Student: A phenylalanine sits amid a largely nonpolar helical surface on our target, a transmembrane protein from Candidatus Babela massiliensis. How should I judge substitutions in a minibinder that covers it?

Target: MKRLFCLSSLILSLLSFATYINCNVYNDIHQAIEKSMPQYLRKCLLKVNLSQSQKEDYLSLAKAKKKIREKKINLDKIKPKINKSESCAWAMLGTTGYGIVSTALVGKFLFYKDMRQAAECGALALGSFALTYFIYQYFKEVREENFRTRKQKYIDSVKVQTVLEKFI

Starting binder: DDDDEEYESSSGFIKAAREIAKIVNKIIDFIIKHVRKRYKNPKQRRFAIKILKEIKQGASRGFKIIIEFLEDDDDDDDD

Here is the predicted structure of the unmutated complex.
Amino acid sequence: MKRLFCLSSLILSLLSFATYINCNVYNDIHQAIEKSMPQYLRKCLLKVNLSQSQKEDYLSLAKAKKKIREKKINLDKIKPKINKSESCAWAMLGTTGYGIVSTALVGKFLFYKDMRQAAECGALALGSFALTYFIYQYFKEVREENFRTRKQKYIDSVKVQTVLEKFI
Amino acid sequence: DDDDEEYESSSGFIKAAREIAKIVNKIIDFIIKHVRKRYKNPKQRRFAIKILKEIKQGASRGFKIIIEFLEDDDDDDDD
Repeated sequence: MKRLFCLSSLILSLLSFATYINCNVYNDIHQAIEKSMPQYLRKCLLKVNLSQSQKEDYLSLAKAKKKIREKKINLDKIKPKINKSESCAWAMLGTTGYGIVSTALVGKFLFYKDMRQAAECGALALGSFALTYFIYQYFKEVREENFRTRKQKYIDSVKVQTVLEKFI
Repeated sequence: DDDDEEYESSSGFIKAAREIAKIVNKIIDFIIKHVRKRYKNPKQRRFAIKILKEIKQGASRGFKIIIEFLEDDDDDDDD
């Protein structure tokens, strides 16, 4: 049952991805609105004649996306967030894991009364945990830059809505 | 609604990280107790215990940071 459930989730993800890629020019318009790219949207709109129904659908999508980005900005003001860079997450996990291993070696060498090796492994453990702390401080600095990026994406989503309103 | 299942998976990982942190602290305390009991040279004993206490503080900070990172549920995949 778990295997069938996991396989079903994978298949649904693939079908969603395939459906999303289906149209050339109209997919480009949809992507420009989703990613809040007003200059690219303007280029795409010049290539095609949209029906009134299509224009209204795209405007509705743009308004929904603007609301989502506005909500994210308001949430960032209340709850500061850390950048979820995959590389930095692996680095923090690695330095903490190495620190744990080095701590176990300190215990081993203290049990065998080898003070020199215990001190060397102790220095490695302390250095590893300090490095985890420095990687985390780097994440905190990048958090302010990520907020500016989200603010810019909100501004761009407003511009996307304006572009669509002019084409109606 | 699949968001709750995904969040529960992350919450389970956070709970596991907290339990591992507790176990690591208990192991360090056990090693300190062993050093107090078995080391007769007071200079070696004090030095070993000082190092182990500093490692305990460093490990606690490291796990706290990992847990804070895992609790951050900011999904920014609009790009």

Tutor: The structures and outcomes are computed, not measured, so read every effect on binding as a prediction. Each design modifies the current lead, the best binder so far, and is compared with it.

Student: What does Ile55→Lys do, in the binder's second helix?

Tutor: It ranks lower. Ile55 nestles against the target's Thr103, Val106, Ala125 and Leu126, while the lysine design cannot be placed reliably. Burying a charge in that mostly nonpolar patch is probably costly.

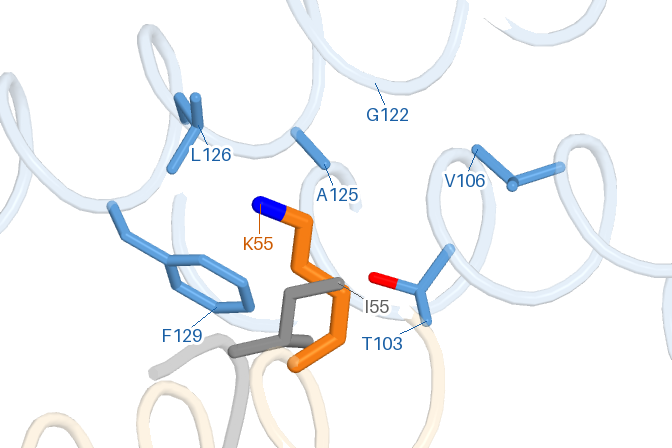
Ile55→Lys, with the old side chain gray, the new one orange, and target residues including Thr103, Val106 and Leu126 blue. Here and below, any dashes link polar atoms that lie close in one sampled model; a bond that most other predictions lack is treated as absent in the text.

Student: And its neighbor, Glu54→Ser?

Tutor: The ranking is about the same. Both side chains touch target Leu126, so the charge seems dispensable.

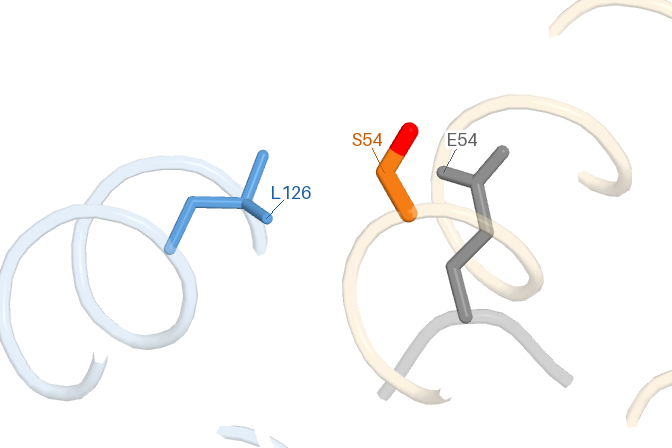
Glu54→Ser beside target Leu126.

Student: What about Asp78→Asn, in the acidic tail?

Tutor: It comes out roughly level. A salt bridge to target Lys72 disappears, as does binder Asp72's packing against target Ile82, without evident cost.

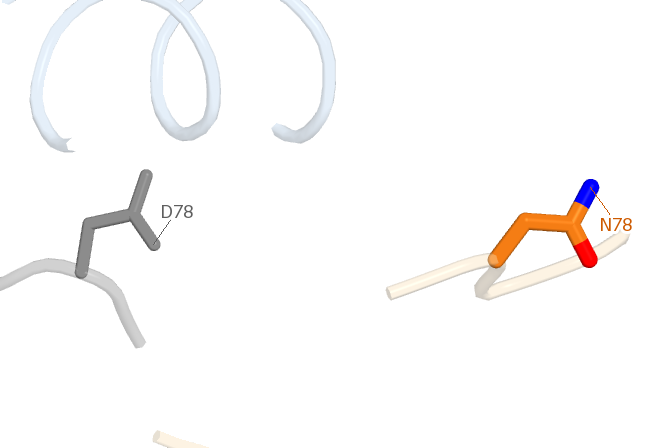
Asp78→Asn, with the old binder overlaid on the new pose and no target residue near enough to draw.

Student: How does Arg38→Asp fare, in the first helix?

Tutor: It makes little difference, so the starting binder remains the current lead. Arginine only grazes target Lys113. Aspartate forms a salt bridge and a backbone hydrogen bond with it, but new contacts need not improve a design.

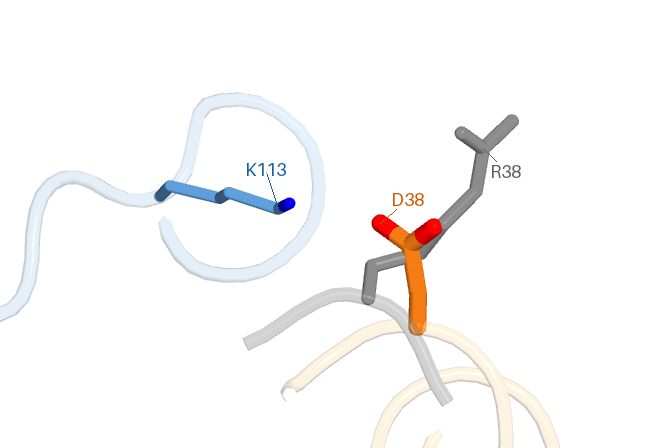
Arg38→Asp beside target Lys113.

Student: What happens with Ile65→Tyr, in the second helix?

Tutor: This design ranks higher and becomes the current lead. Like isoleucine, tyrosine lies against the target's Tyr133 and Tyr136, whose rings may suit an aromatic partner. The binder also shifts, bringing its Phe13, Phe47 and Phe63 against target Leu93, Met115 and Thr96, respectively, so the benefit may be spread out.

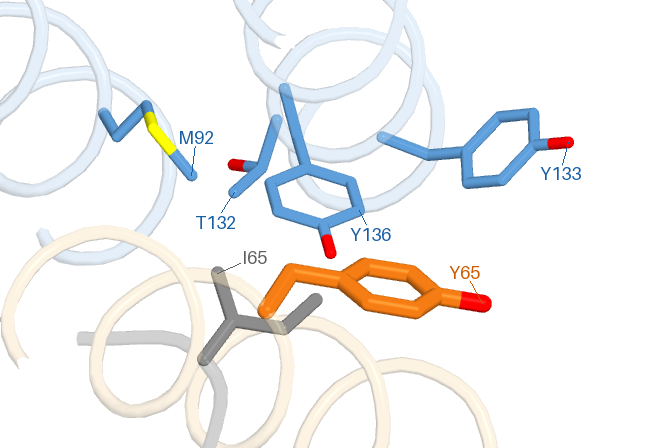
Ile65→Tyr among target Met92, Thr132, Tyr133 and Tyr136.

Student: And Arg61→Ile, a helical turn earlier?

Tutor: It ranks higher and is kept. Arginine has no stable partner, whereas isoleucine meets target Tyr133, plausibly offering its ring a compact nonpolar surface. The pose shifts, and binder Phe13 leaves target Leu93.

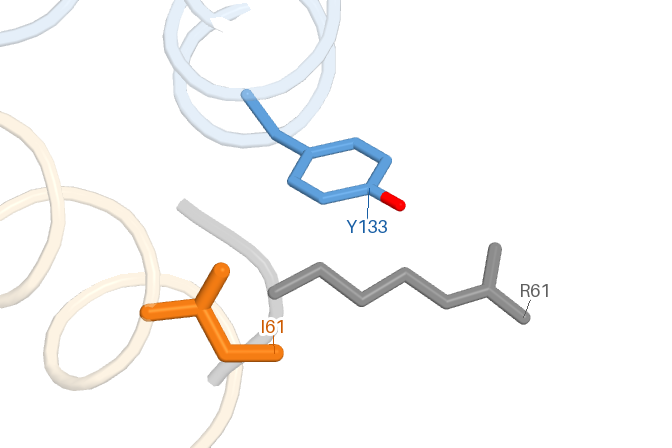
Arg61→Ile beside target Tyr133.

Student: What about Ile61→Tyr at that same position?

Tutor: That ranks lower, so isoleucine stays. Tyrosine, like arginine, makes no lasting contact with target Tyr133, suggesting that fit matters more here than size.

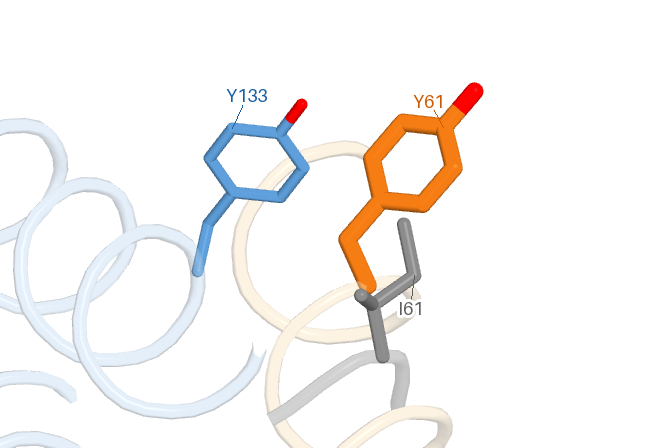
Ile61→Tyr beside target Tyr133.

Student: How does Gly58→Thr do, on the same helix?

Tutor: It ranks higher and joins the current lead. Glycine scarcely reaches target Phe129, the phenylalanine you mention. Threonine rests against it and the target's Leu126 and Ala130, probably filling a gap, although binder Glu54 loses touch with Leu126.

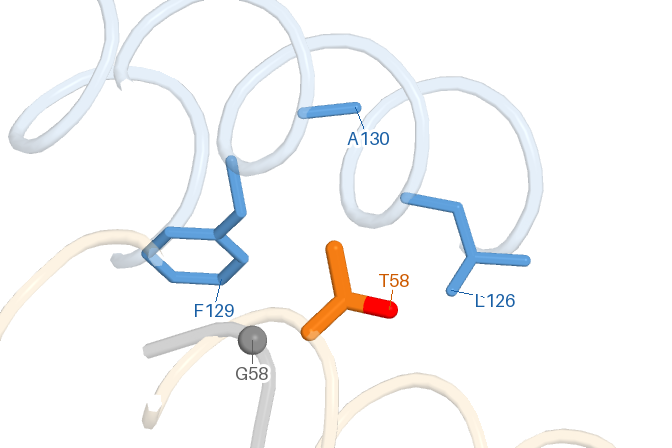
Gly58→Thr among target Leu126, Phe129 and Ala130.

Student: And Tyr39→Met, in the loop between the helices?

Tutor: The design ranks far lower. Tyr39 hydrogen-bonds to the backbone of target Leu110 and packs against that residue, Lys113 and Met115. With methionine, no dependable pose emerges, so the ring and its hydroxyl may together anchor the loop.

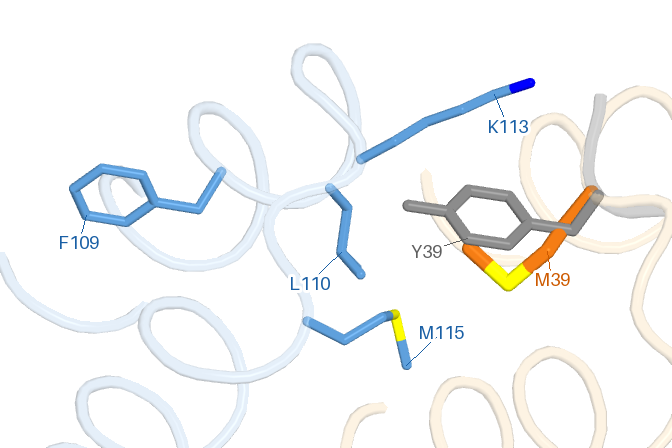
Tyr39→Met overlaid on the earlier pose, near target Phe109, Leu110, Lys113 and Met115.

Student: What does Tyr65→Trp do?

Tutor: It ranks far lower. Tryptophan keeps target Tyr136 but trades Tyr133 for Met92 and Phe139. Binder Ile66 and Glu68 also lose their packing against target Leu93 and Tyr136, respectively. The bulkier ring seems to disturb its neighbors.

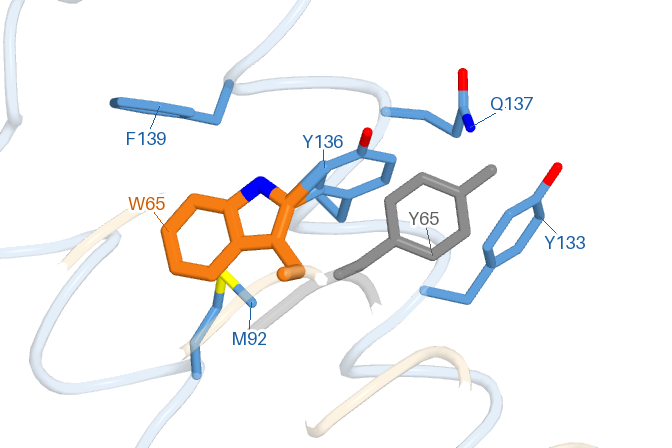
Tyr65→Trp among target Met92, Tyr133, Tyr136 and Phe139.

Student: And next door, Ile66→Asn?

Tutor: This one ranks lower. Packing against target Met92 and Leu93 gives way to a hydrogen bond with Thr96, probably a poor exchange in nonpolar surroundings. Binder Thr58 also stops packing against target Ala130, and binder Asp72 against target Lys84.

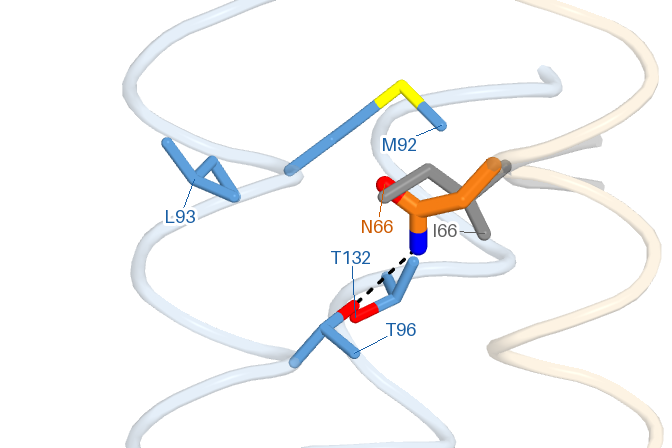
Ile66→Asn among target Met92, Leu93 and Thr96.

Student: How about His34→Asn, in the first helix?

Tutor: Asparagine ranks lower. Histidine leans on target Phe111, while its replacement finds no consistent partner. Binder Arg38 picks up Phe111, apparently without making up for the lost ring.

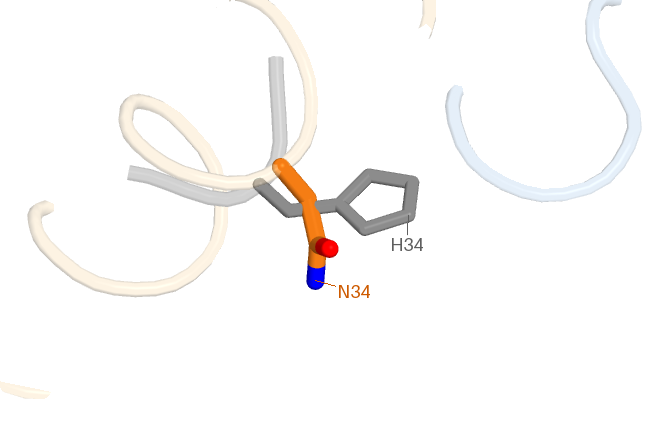
His34→Asn, with the old binder overlaid on the new pose and no target residue within drawing range.

Student: What comes of Phe69→Gln, late in the second helix?

Tutor: A far lower ranking. Phe69 contacts the target's Lys84, Ala89, Met92, Tyr136 and Phe139, with a backbone hydrogen bond to Lys84. Glutamine retains only Tyr136, and binder Asp72 stops packing against Lys84. This pocket appears to favor a broad hydrophobic ring.

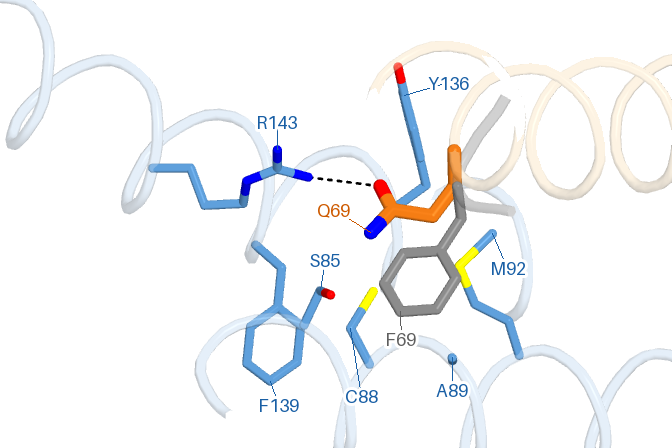
Phe69→Gln among target Ala89, Met92, Tyr136 and Phe139.

Student: And Asp76→Ala, in the tail?

Tutor: It ranks lower. In the current lead, Asp76 has no persistent contact, and alanine merely brushes target Arg150. Binder Asp72 loses its packing against target Lys84, but the contacts offer no clear explanation.

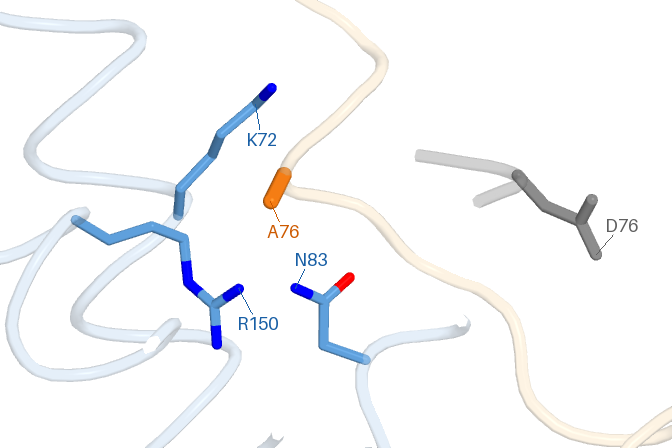
Asp76→Ala, with the old binder overlaid on the new pose, near target Lys72, Asn83 and Arg150.

Student: What about Phe30→Val, in the first helix?

Tutor: The ranking hardly moves, and phenylalanine stays. Valine gives up a contact with target Phe111 that seems to contribute little.

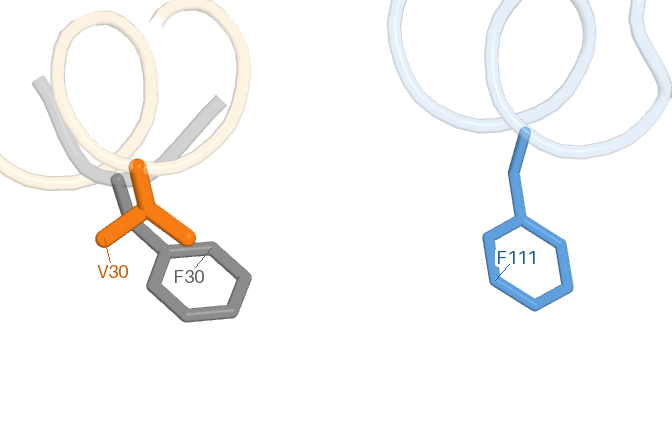
Phe30→Val beside target Phe111.

Student: How does Ile66→Leu compare?

Tutor: Leucine ranks higher and is carried forward. It keeps target Met92 and Leu93 and adds Thr96. Asparagine also reaches Thr96, so the likely advantage is getting there while preserving nonpolar packing.

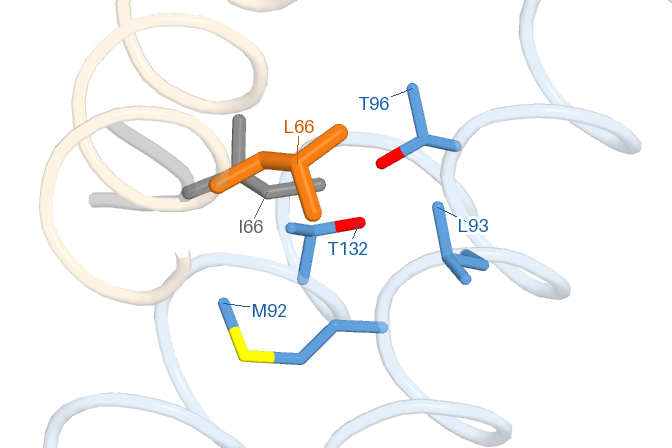
Ile66→Leu among target Met92, Leu93 and Thr96.

Student: And Ile51→Leu + Glu68→Met, both in the second helix?

Tutor: Together they rank higher and enter the current lead. Position 51 moves its contact from target Ala119 to Gly122. Position 68 loses its hydrogen bond to target Tyr136 but still lies against it. Nonpolar fit may improve, though neither substitution can be credited alone.

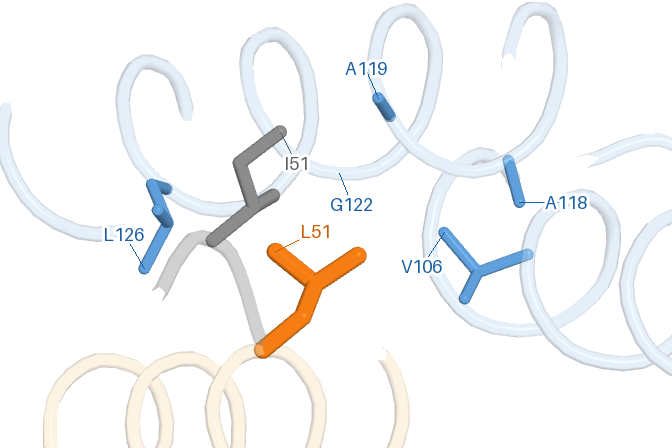
Ile51→Leu near target Val106, Ala119, Gly122 and Leu126.

Student: What does Gly62→Ala do, on that helix?

Tutor: It ranks about the same, so glycine stays. Alanine turns glancing contacts with target Phe129 and Thr132 into packing, but binder Phe63 loses Phe129, perhaps canceling the gain.

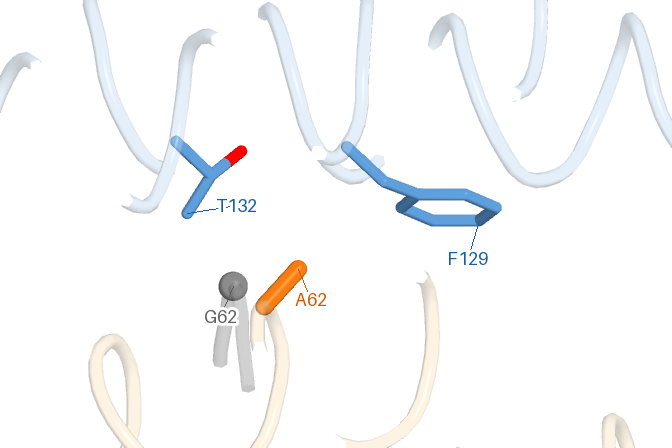
Gly62→Ala beside target Phe129 and Thr132.

Student: Which design is best overall?

Tutor: The one carrying Ile51→Leu + Gly58→Thr + Arg61→Ile + Ile65→Tyr + Ile66→Leu + Glu68→Met. It ranks far higher than the start, and its interface is predicted with confidence.

Final binder: DDDDEEYESSSGFIKAAREIAKIVNKIIDFIIKHVRKRYKNPKQRRFAIKLLKEIKQTASIGFKYLIMFLEDDDDDDDD

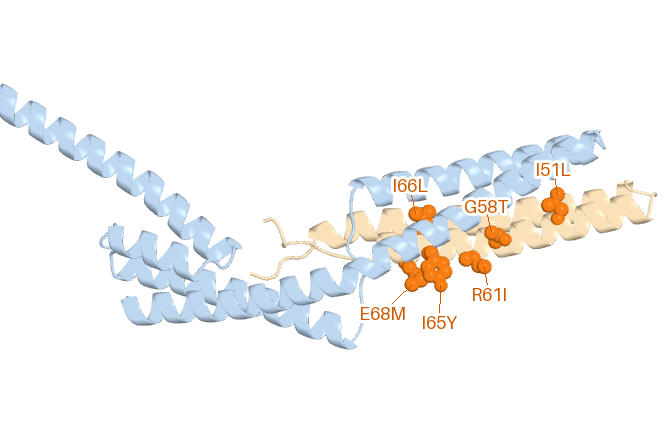
The final complex, with the target pale blue, the binder pale orange and the substituted side chains as orange spheres.

Student: So what does this target want from a binder?

Tutor: The predictions favor a closely fitted, mostly nonpolar face on the second helix. That means hydrophobic Ile55 against target Val106 and Leu126, small Thr58 against target Phe129, aliphatic Ile61 against target Tyr133, and Leu66 against target Met92, Leu93 and Thr96. Binder Leu51 and Met68 are supported as a pair.

They also favor rings at particular binder positions: Tyr39 by target Leu110, Tyr65 against target Tyr133 and Tyr136, and Phe69 by target Ala89 and Met92. The binder's His34 and Asp76 look worth keeping, while the salt bridges made or broken at 38 and 78 matter little. The changes to avoid, on these predictions, are a charge at 55, polar amides at 66 or 69, methionine at 39, and oversized rings, namely tyrosine at 61 or tryptophan at 65.